# Fitting an antibody to a YCII-related domain

The target is a YCII-related domain-containing protein from an Actinomycetes bacterium: MNRTLDEGEAAATMPRFACFLRPPTSDPRPVSAEVLAAHTAYLHQLLADGRLVAAGLLDDPREGLMVFDAVDLEHARAIAAADPAVADGGRQAIVRQWNVEIERSRETTSPT

The starting binder is an antibody Fv: VH: EVQLVESGGGLVKPGGSLRLSCAASGYTDDFYSIHWVRQAPGKGLEWIGYITMSLGSTHYNEKFKTRFTISVDKAKNSAYLQMNSLRAEDTAVYYCTRSLGMQLYFDYWGQGTLVTVSS VL: DIQMTQSPSSLSASVGDRVTITCRASEDIYGYLAWYQQKPGKVPKLLIYDADTLETGVPSRFSGTGSGTDYTLTISSLQPEDVATYFCQQDYSYPLTFGQGTKLEIK

The site combines a helical face (Ala33, Leu36, His39, Thr40, Leu43), a strand (Ala55 to Leu57), and loops rich in proline and charge (Pro28 to Val31, Leu58 to Arg62, and Arg91).

Binder residues carry H: for the heavy chain or L: for the light chain, and target residues have no prefix. Numbering is sequential along each chain. Each variant is compared with the parent sequence, the best design so far. All structures and binding effects here are computed predictions, not measurements.

## 1. L:Tyr92 and L:Tyr94

Q: What happens with tryptophan in place of L:Tyr92 and histidine in place of L:Tyr94?

A: The variant is predicted to bind far worse. In the parent's CDR-L3, L:Tyr92 hydrogen-bonds to Arg62 and L:Tyr94 rests against Asp59 and Pro61. The variant cannot be placed reliably, so its contacts are unknown.

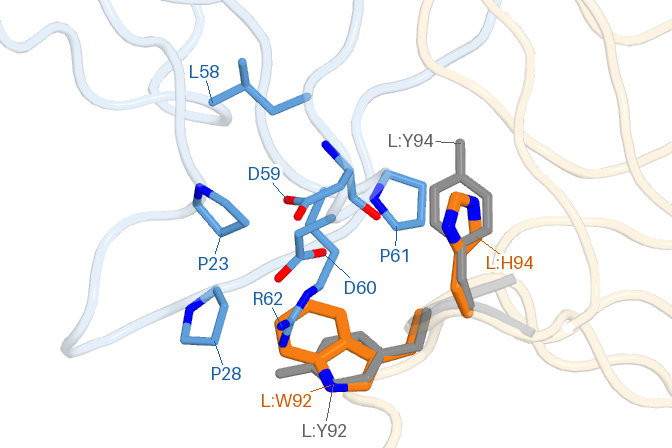
Tryptophan at L:92 and histidine at L:94 near Asp59, Pro61 and Arg62, with old side chains gray, new ones orange and target residues blue. Each close-up shows one of several predicted models, with close polar atoms joined by dashes; only those that persist from model to model count as bonds in the text.

## 2. H:Met102 and L:Tyr94

Q: What about tryptophan in place of H:Met102 and phenylalanine in place of L:Tyr94?

A: This pair is predicted to bind better and becomes the parent sequence. The CDR-H3 methionine leans only on Leu57, whereas tryptophan also reaches His39, Leu43 and Gly56 and hydrogen-bonds to Thr40. Phenylalanine keeps the Asp59 and Pro61 contacts. A broad ring bridging helix and strand is a plausible explanation, though neither mutation is tested alone.

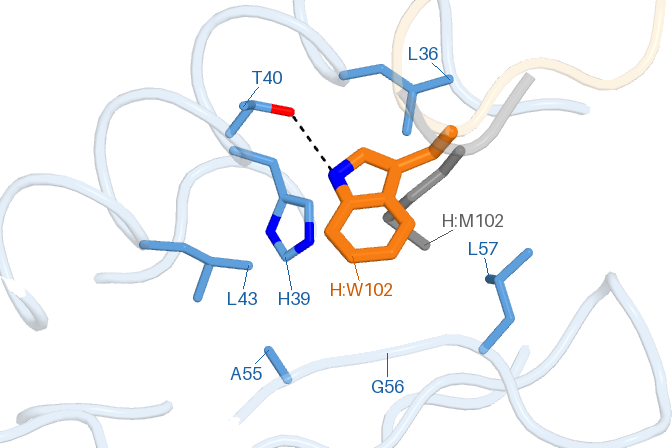
Tryptophan at H:102 among His39, Thr40, Leu43 and Leu57.

## 3. H:Tyr50, H:Gln103 and L:Tyr49

Q: How do phenylalanine in place of H:Tyr50, aspartate in place of H:Gln103 and glutamine in place of L:Tyr49 fare?

A: Predicted binding is much worse, with no dependable structure. The original residues only graze Leu57, Ala33 and Leu36, so their contacts do not explain the drop.

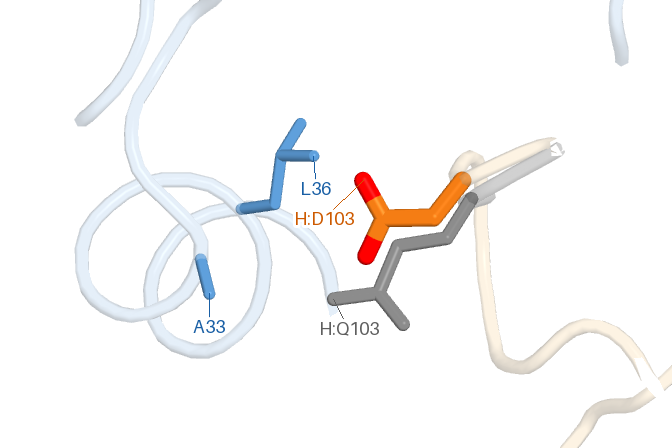
Aspartate at H:103 near Ala33 and Leu36, overlaid on the parent's pose.

## 4. H:His59 and L:Gly31

Q: What follows from asparagine in place of H:His59 and arginine in place of L:Gly31?

A: The variant is predicted to bind about equally well, and the parent stays. Asparagine loses histidine's contact with Asp59. Arginine lies against Pro30, which glycine hardly reaches, but brings positive charge near Arg29. Gains and costs may cancel.

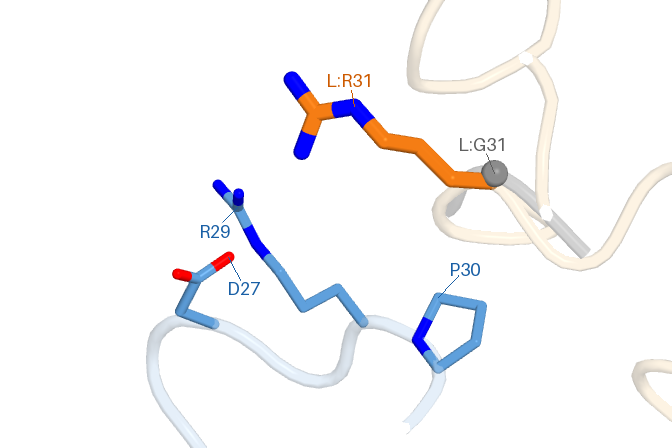
Arginine at L:31 beside Asp27, Arg29 and Pro30.

## 5. H:Phe31, L:Tyr92 and L:Ser93

Q: What about tyrosine in place of H:Phe31, glutamate in place of L:Tyr92 and threonine in place of L:Ser93?

A: This combination is predicted to bind worse. Contacts at H:31 and L:93 are unchanged. Glutamate still touches Arg62 but, despite its opposite charge, loses tyrosine's hydrogen bonds. H:Trp102 also loses its bond to Thr40. Its new contacts with Leu21 and Gly64, and a bond from the L:Asp91 backbone to Arg62, apparently do not compensate.

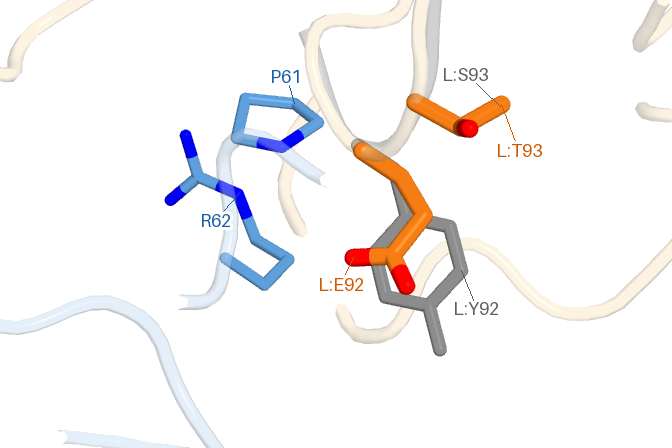
Glutamate at L:92 and threonine at L:93 beside Pro61 and Arg62.

## 6. H:Phe31 and L:Phe94

Q: What do isoleucine in place of H:Phe31 and glycine in place of L:Phe94 do?

A: They make predicted binding far worse and leave the pose uncertain. The parent's rings cover Thr40 and the Asp59/Pro61 patch, respectively. Glycine offers no replacement side chain and may also loosen CDR-L3.

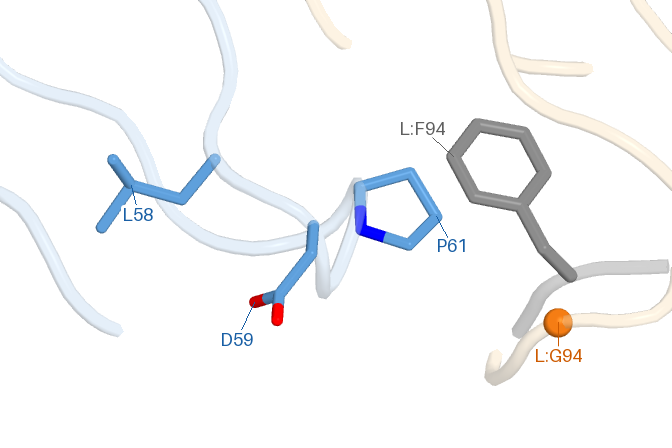
Glycine at L:94 near Leu58, Asp59 and Pro61.

## 7. H:Leu104, L:Gly31 and L:Phe94

Q: How about tyrosine in place of H:Leu104, glutamate in place of L:Gly31 and tyrosine in place of L:Phe94?

A: The result is predicted to bind worse. The new residues add contacts with Leu57, Arg29 and Asp60, respectively, but H:Phe31 leaves Thr40 and L:Tyr92 loses a hydrogen bond to Arg62. The extra bulk may disturb the fit elsewhere.

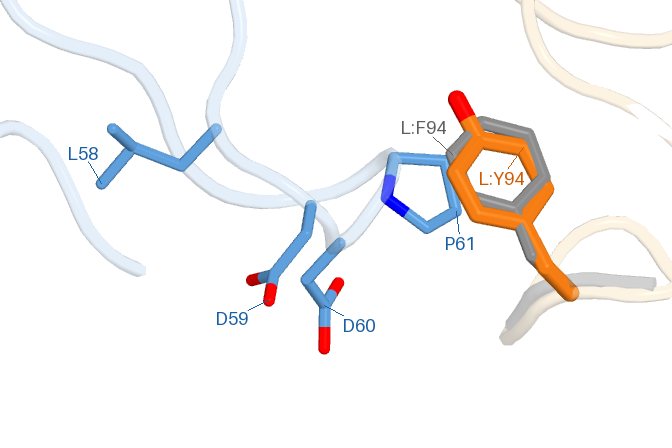
Tyrosine at L:94 beside Asp59, Asp60 and Pro61.

## 8. H:Gln103, H:Leu104 and L:Tyr92

Q: What comes of alanine in place of H:Gln103, glycine in place of H:Leu104 and tryptophan in place of L:Tyr92?

A: Binding is predicted to be much worse, and no trustworthy pose emerges. The glutamine is peripheral, but the leucine meets Pro61 and the tyrosine holds Arg62, so the variant may lose its grip on that loop.

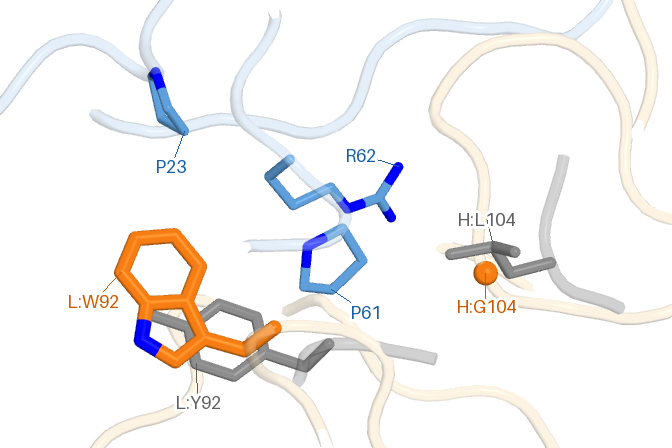
Tryptophan at L:92 and glycine at H:104 near Pro61 and Arg62.

## 9. H:Gln103, L:Gly31 and L:Phe94

Q: What about lysine in place of H:Gln103, leucine in place of L:Gly31 and methionine in place of L:Phe94?

A: This variant is predicted to bind worse. Lysine meets Leu36 and hydrogen-bonds to the Val31 backbone, leucine covers Arg29 and Pro30, and methionine keeps Pro61 but loses Asp59. The binder shifts, and H:Trp102 trades Thr40, Gly56 and Leu57 for Leu21 and Val31, which may outweigh the local gains.

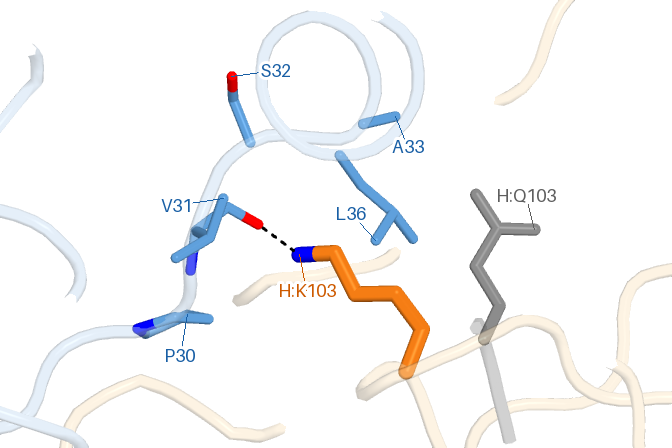
Lysine at H:103 near Pro30, Val31 and Leu36.

## 10. H:Phe31, H:Tyr105 and L:Phe94

Q: How do leucine in place of H:Phe31, serine in place of H:Tyr105 and histidine in place of L:Phe94 fare?

A: Far worse binding is predicted, without a reliable placement. The parent's rings touch Thr40, Ala33 (lightly), and Asp59 and Pro61. Smaller or more polar replacements may cover these surfaces poorly.

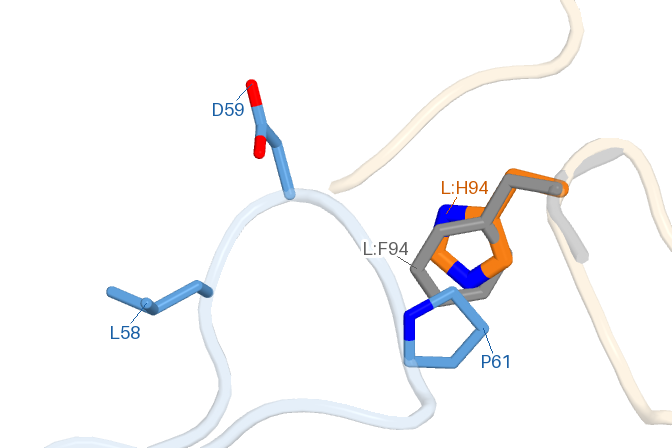
Histidine at L:94 near Asp59 and Pro61, overlaid on the parent's pose.

## 11. L:Tyr30, L:Tyr32 and L:Phe94

Q: What happens with arginine in place of L:Tyr30, histidine in place of L:Tyr32 and tyrosine in place of L:Phe94?

A: The design is predicted to bind far worse, and its contacts cannot be assigned. In the parent, L:Tyr30 meets Pro28, while L:Tyr32 lies against Arg29, Pro30 and Arg62 and hydrogen-bonds to Arg91. Replacing both rings and adding positive charge near these arginines is a likely cost.

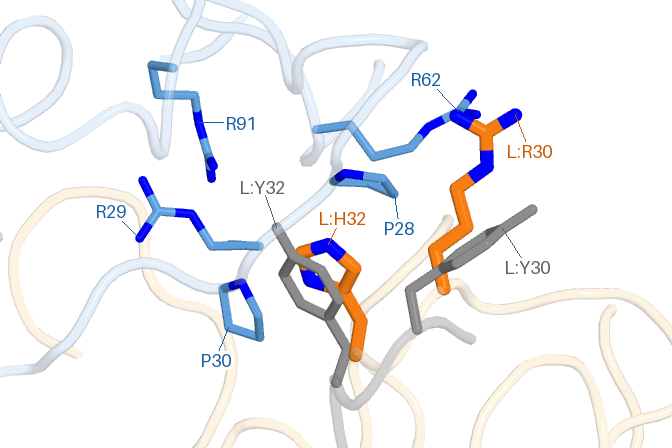
Histidine at L:32 and arginine at L:30 near Pro28, Arg29, Arg62 and Arg91.

## 12. H:Leu100, H:Gln103 and L:Gly31

Q: What about glutamate in place of H:Leu100, arginine in place of H:Gln103 and aspartate in place of L:Gly31?

A: The variant is predicted to bind better, and all three mutations enter the parent sequence. Where glutamine and glycine only skim the target, arginine lies along Pro30 and Leu36, and aspartate meets Arg29 and Pro30, plausibly helped by charge attraction. L:Tyr30 gains Arg29 and L:Phe94 gains Asp60. Neither residue at H:100 makes lasting contact, and each mutation's share is unresolved.

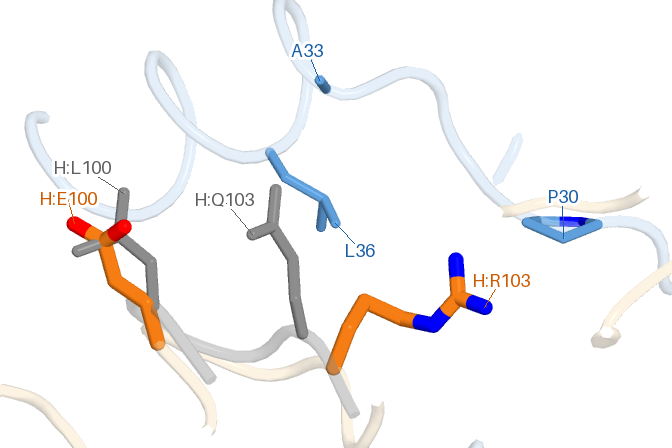
Arginine at H:103 and glutamate at H:100, with Pro30, Ala33 and Leu36.

## 13. L:Tyr30, L:Asp50 and L:Tyr92

Q: What follows from aspartate in place of L:Tyr30, alanine in place of L:Asp50 and methionine in place of L:Tyr92?

A: Predicted binding becomes far worse. Aspartate only brushes Pro28, where tyrosine covers Pro28 and Arg29. Alanine keeps Pro30, and methionine touches Arg62 without the backbone hydrogen bond. The losses spread: H:Trp102 gives up its Thr40 bond, H:Arg103 leaves Pro30 and L:Phe94 leaves Asp60.

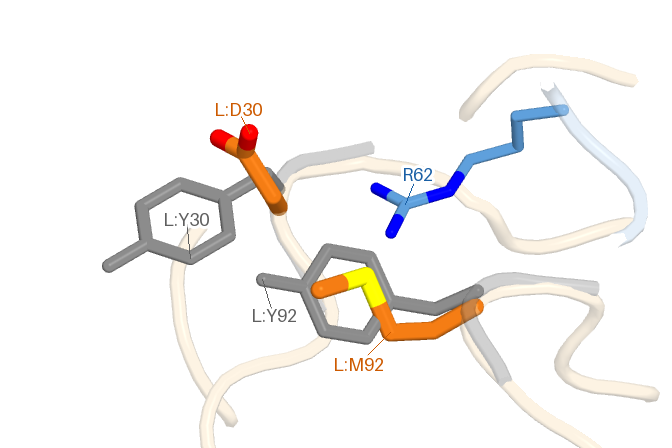
Methionine at L:92 and aspartate at L:30, with Arg62 and the parent overlaid on the new pose.

## 14. H:Trp102 and L:Tyr92

Q: How about leucine in place of H:Trp102 and glutamine in place of L:Tyr92?

A: This pair is predicted to bind worse. Leucine, like the original methionine, reaches only Leu57, consistent with a large ring being needed to span helix and strand. Glutamine hydrogen-bonds to Arg62 but loses the backbone bond, so it may share the cost.

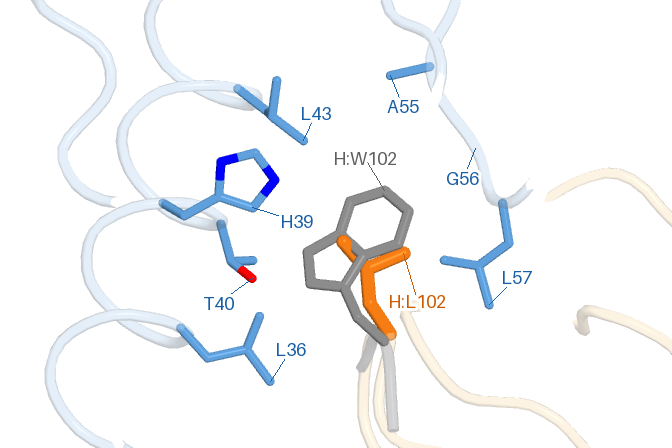
Leucine at H:102, with His39, Thr40, Leu43 and Leu57.

## 15. L:Asp31 and L:Asp91

Q: What do threonine in place of L:Asp31 and glutamate in place of L:Asp91 do?

A: Together they worsen predicted binding. Threonine has only glancing contact with Arg29 and Pro30, H:Arg103 loses Pro30, and L:91 stays at the fringe of Pro61. This fits a useful role for aspartate beside Arg29 without isolating it.

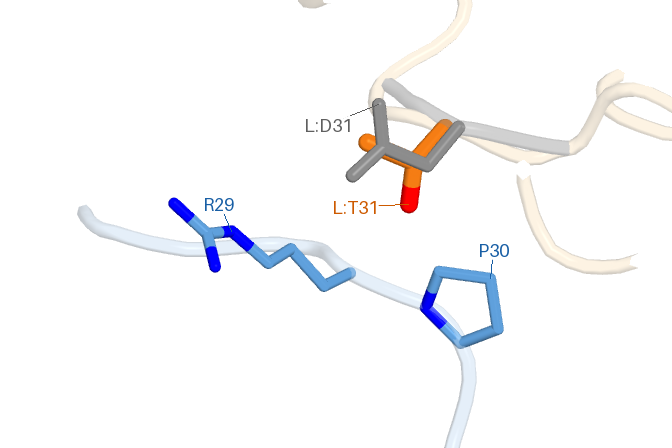
Threonine at L:31 beside Arg29 and Pro30.

## 16. H:Tyr50, L:Tyr30 and L:Tyr92

Q: What comes of phenylalanine in place of H:Tyr50, arginine in place of L:Tyr30 and serine in place of L:Tyr92?

A: The variant is predicted to bind much worse, with no credible pose. H:Tyr50 scarcely meets Leu57, but the light-chain tyrosines cover Pro28, Arg29 and Arg62. Arginine may repel Arg29, and serine has little surface to offer Arg62.

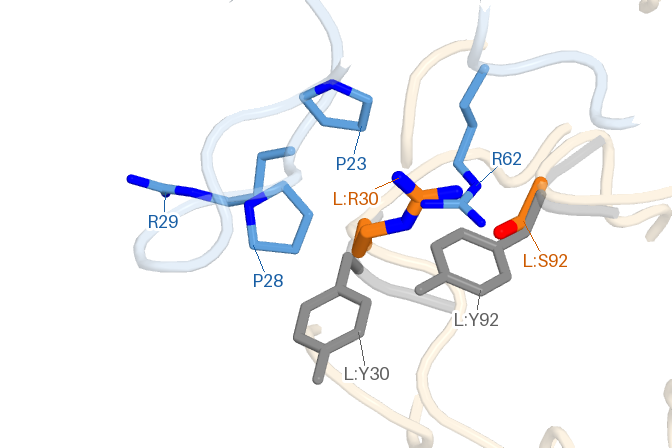
Serine at L:92 and arginine at L:30 near Pro28, Arg29 and Arg62, overlaid on the parent's pose.

## 17. H:Leu104, L:Ser93 and L:Phe94

Q: What about phenylalanine in place of H:Leu104, glycine in place of L:Ser93 and leucine in place of L:Phe94?

A: Worse binding is predicted. Contacts at H:104 and L:93 are unchanged, while leucine at L:94 keeps Pro61 but loses Asp59 and Asp60. A flat ring probably covers this loop better than a branched chain.

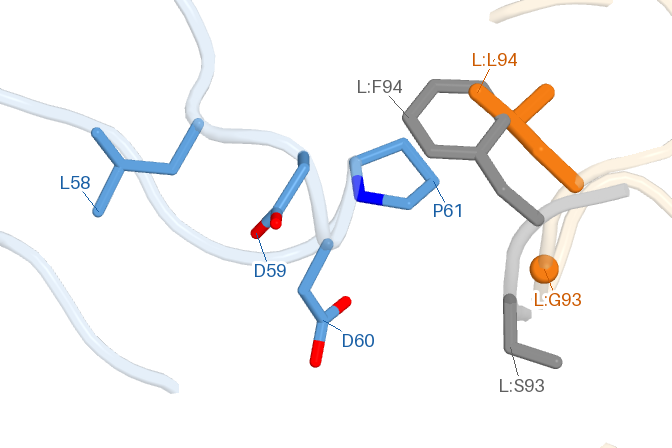
Leucine at L:94 and glycine at L:93 beside Asp59, Asp60 and Pro61.

## What this target wants

The best design is variant 12, which includes the mutations of variant 2 and is predicted to bind far better than the start: VH: EVQLVESGGGLVKPGGSLRLSCAASGYTDDFYSIHWVRQAPGKGLEWIGYITMSLGSTHYNEKFKTRFTISVDKAKNSAYLQMNSLRAEDTAVYYCTRSEGWRLYFDYWGQGTLVTVSS VL: DIQMTQSPSSLSASVGDRVTITCRASEDIYDYLAWYQQKPGKVPKLLIYDADTLETGVPSRFSGTGSGTDYTLTISSLQPEDVATYFCQQDYSFPLTFGQGTKLEIK

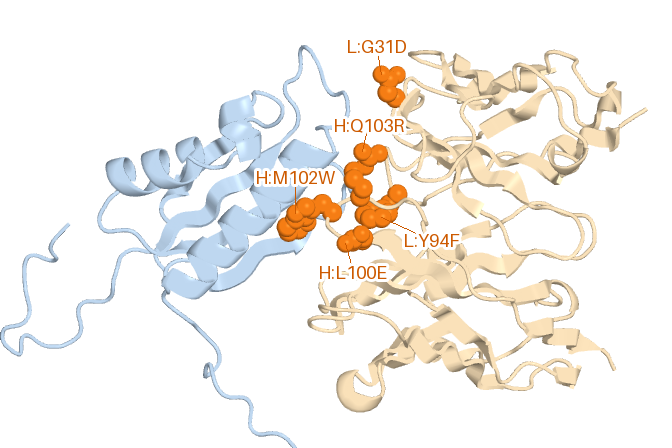
The final complex, with the target pale blue, the binder pale orange and side chains that differ from the start as orange spheres.

The modelled interface is moderately confident, and every variant combines mutations, so single-position preferences are inferences.

In the heavy chain, the predictions favor tryptophan at H:102, spanning helix and strand and hydrogen-bonding to Thr40. Around it they favor a long arginine at H:103 along Pro30 and Leu36, leucine at H:104 against Leu57 and Pro61, and phenylalanine at H:31 over Thr40.

In the light chain, they favor tyrosines at L:30, L:32 and L:92, whose rings suit prolines and the flat faces of arginines. A short acidic side chain at L:31 complements Arg29, and phenylalanine at L:94 covers Asp59 through Pro61.

The predictions argue against shrinking these aromatic residues, putting glycine at H:104 or L:94, or gaining peripheral contacts while displacing H:Trp102. They also favor leaving L:Tyr92 alone, since every variant that replaces it is predicted to bind worse.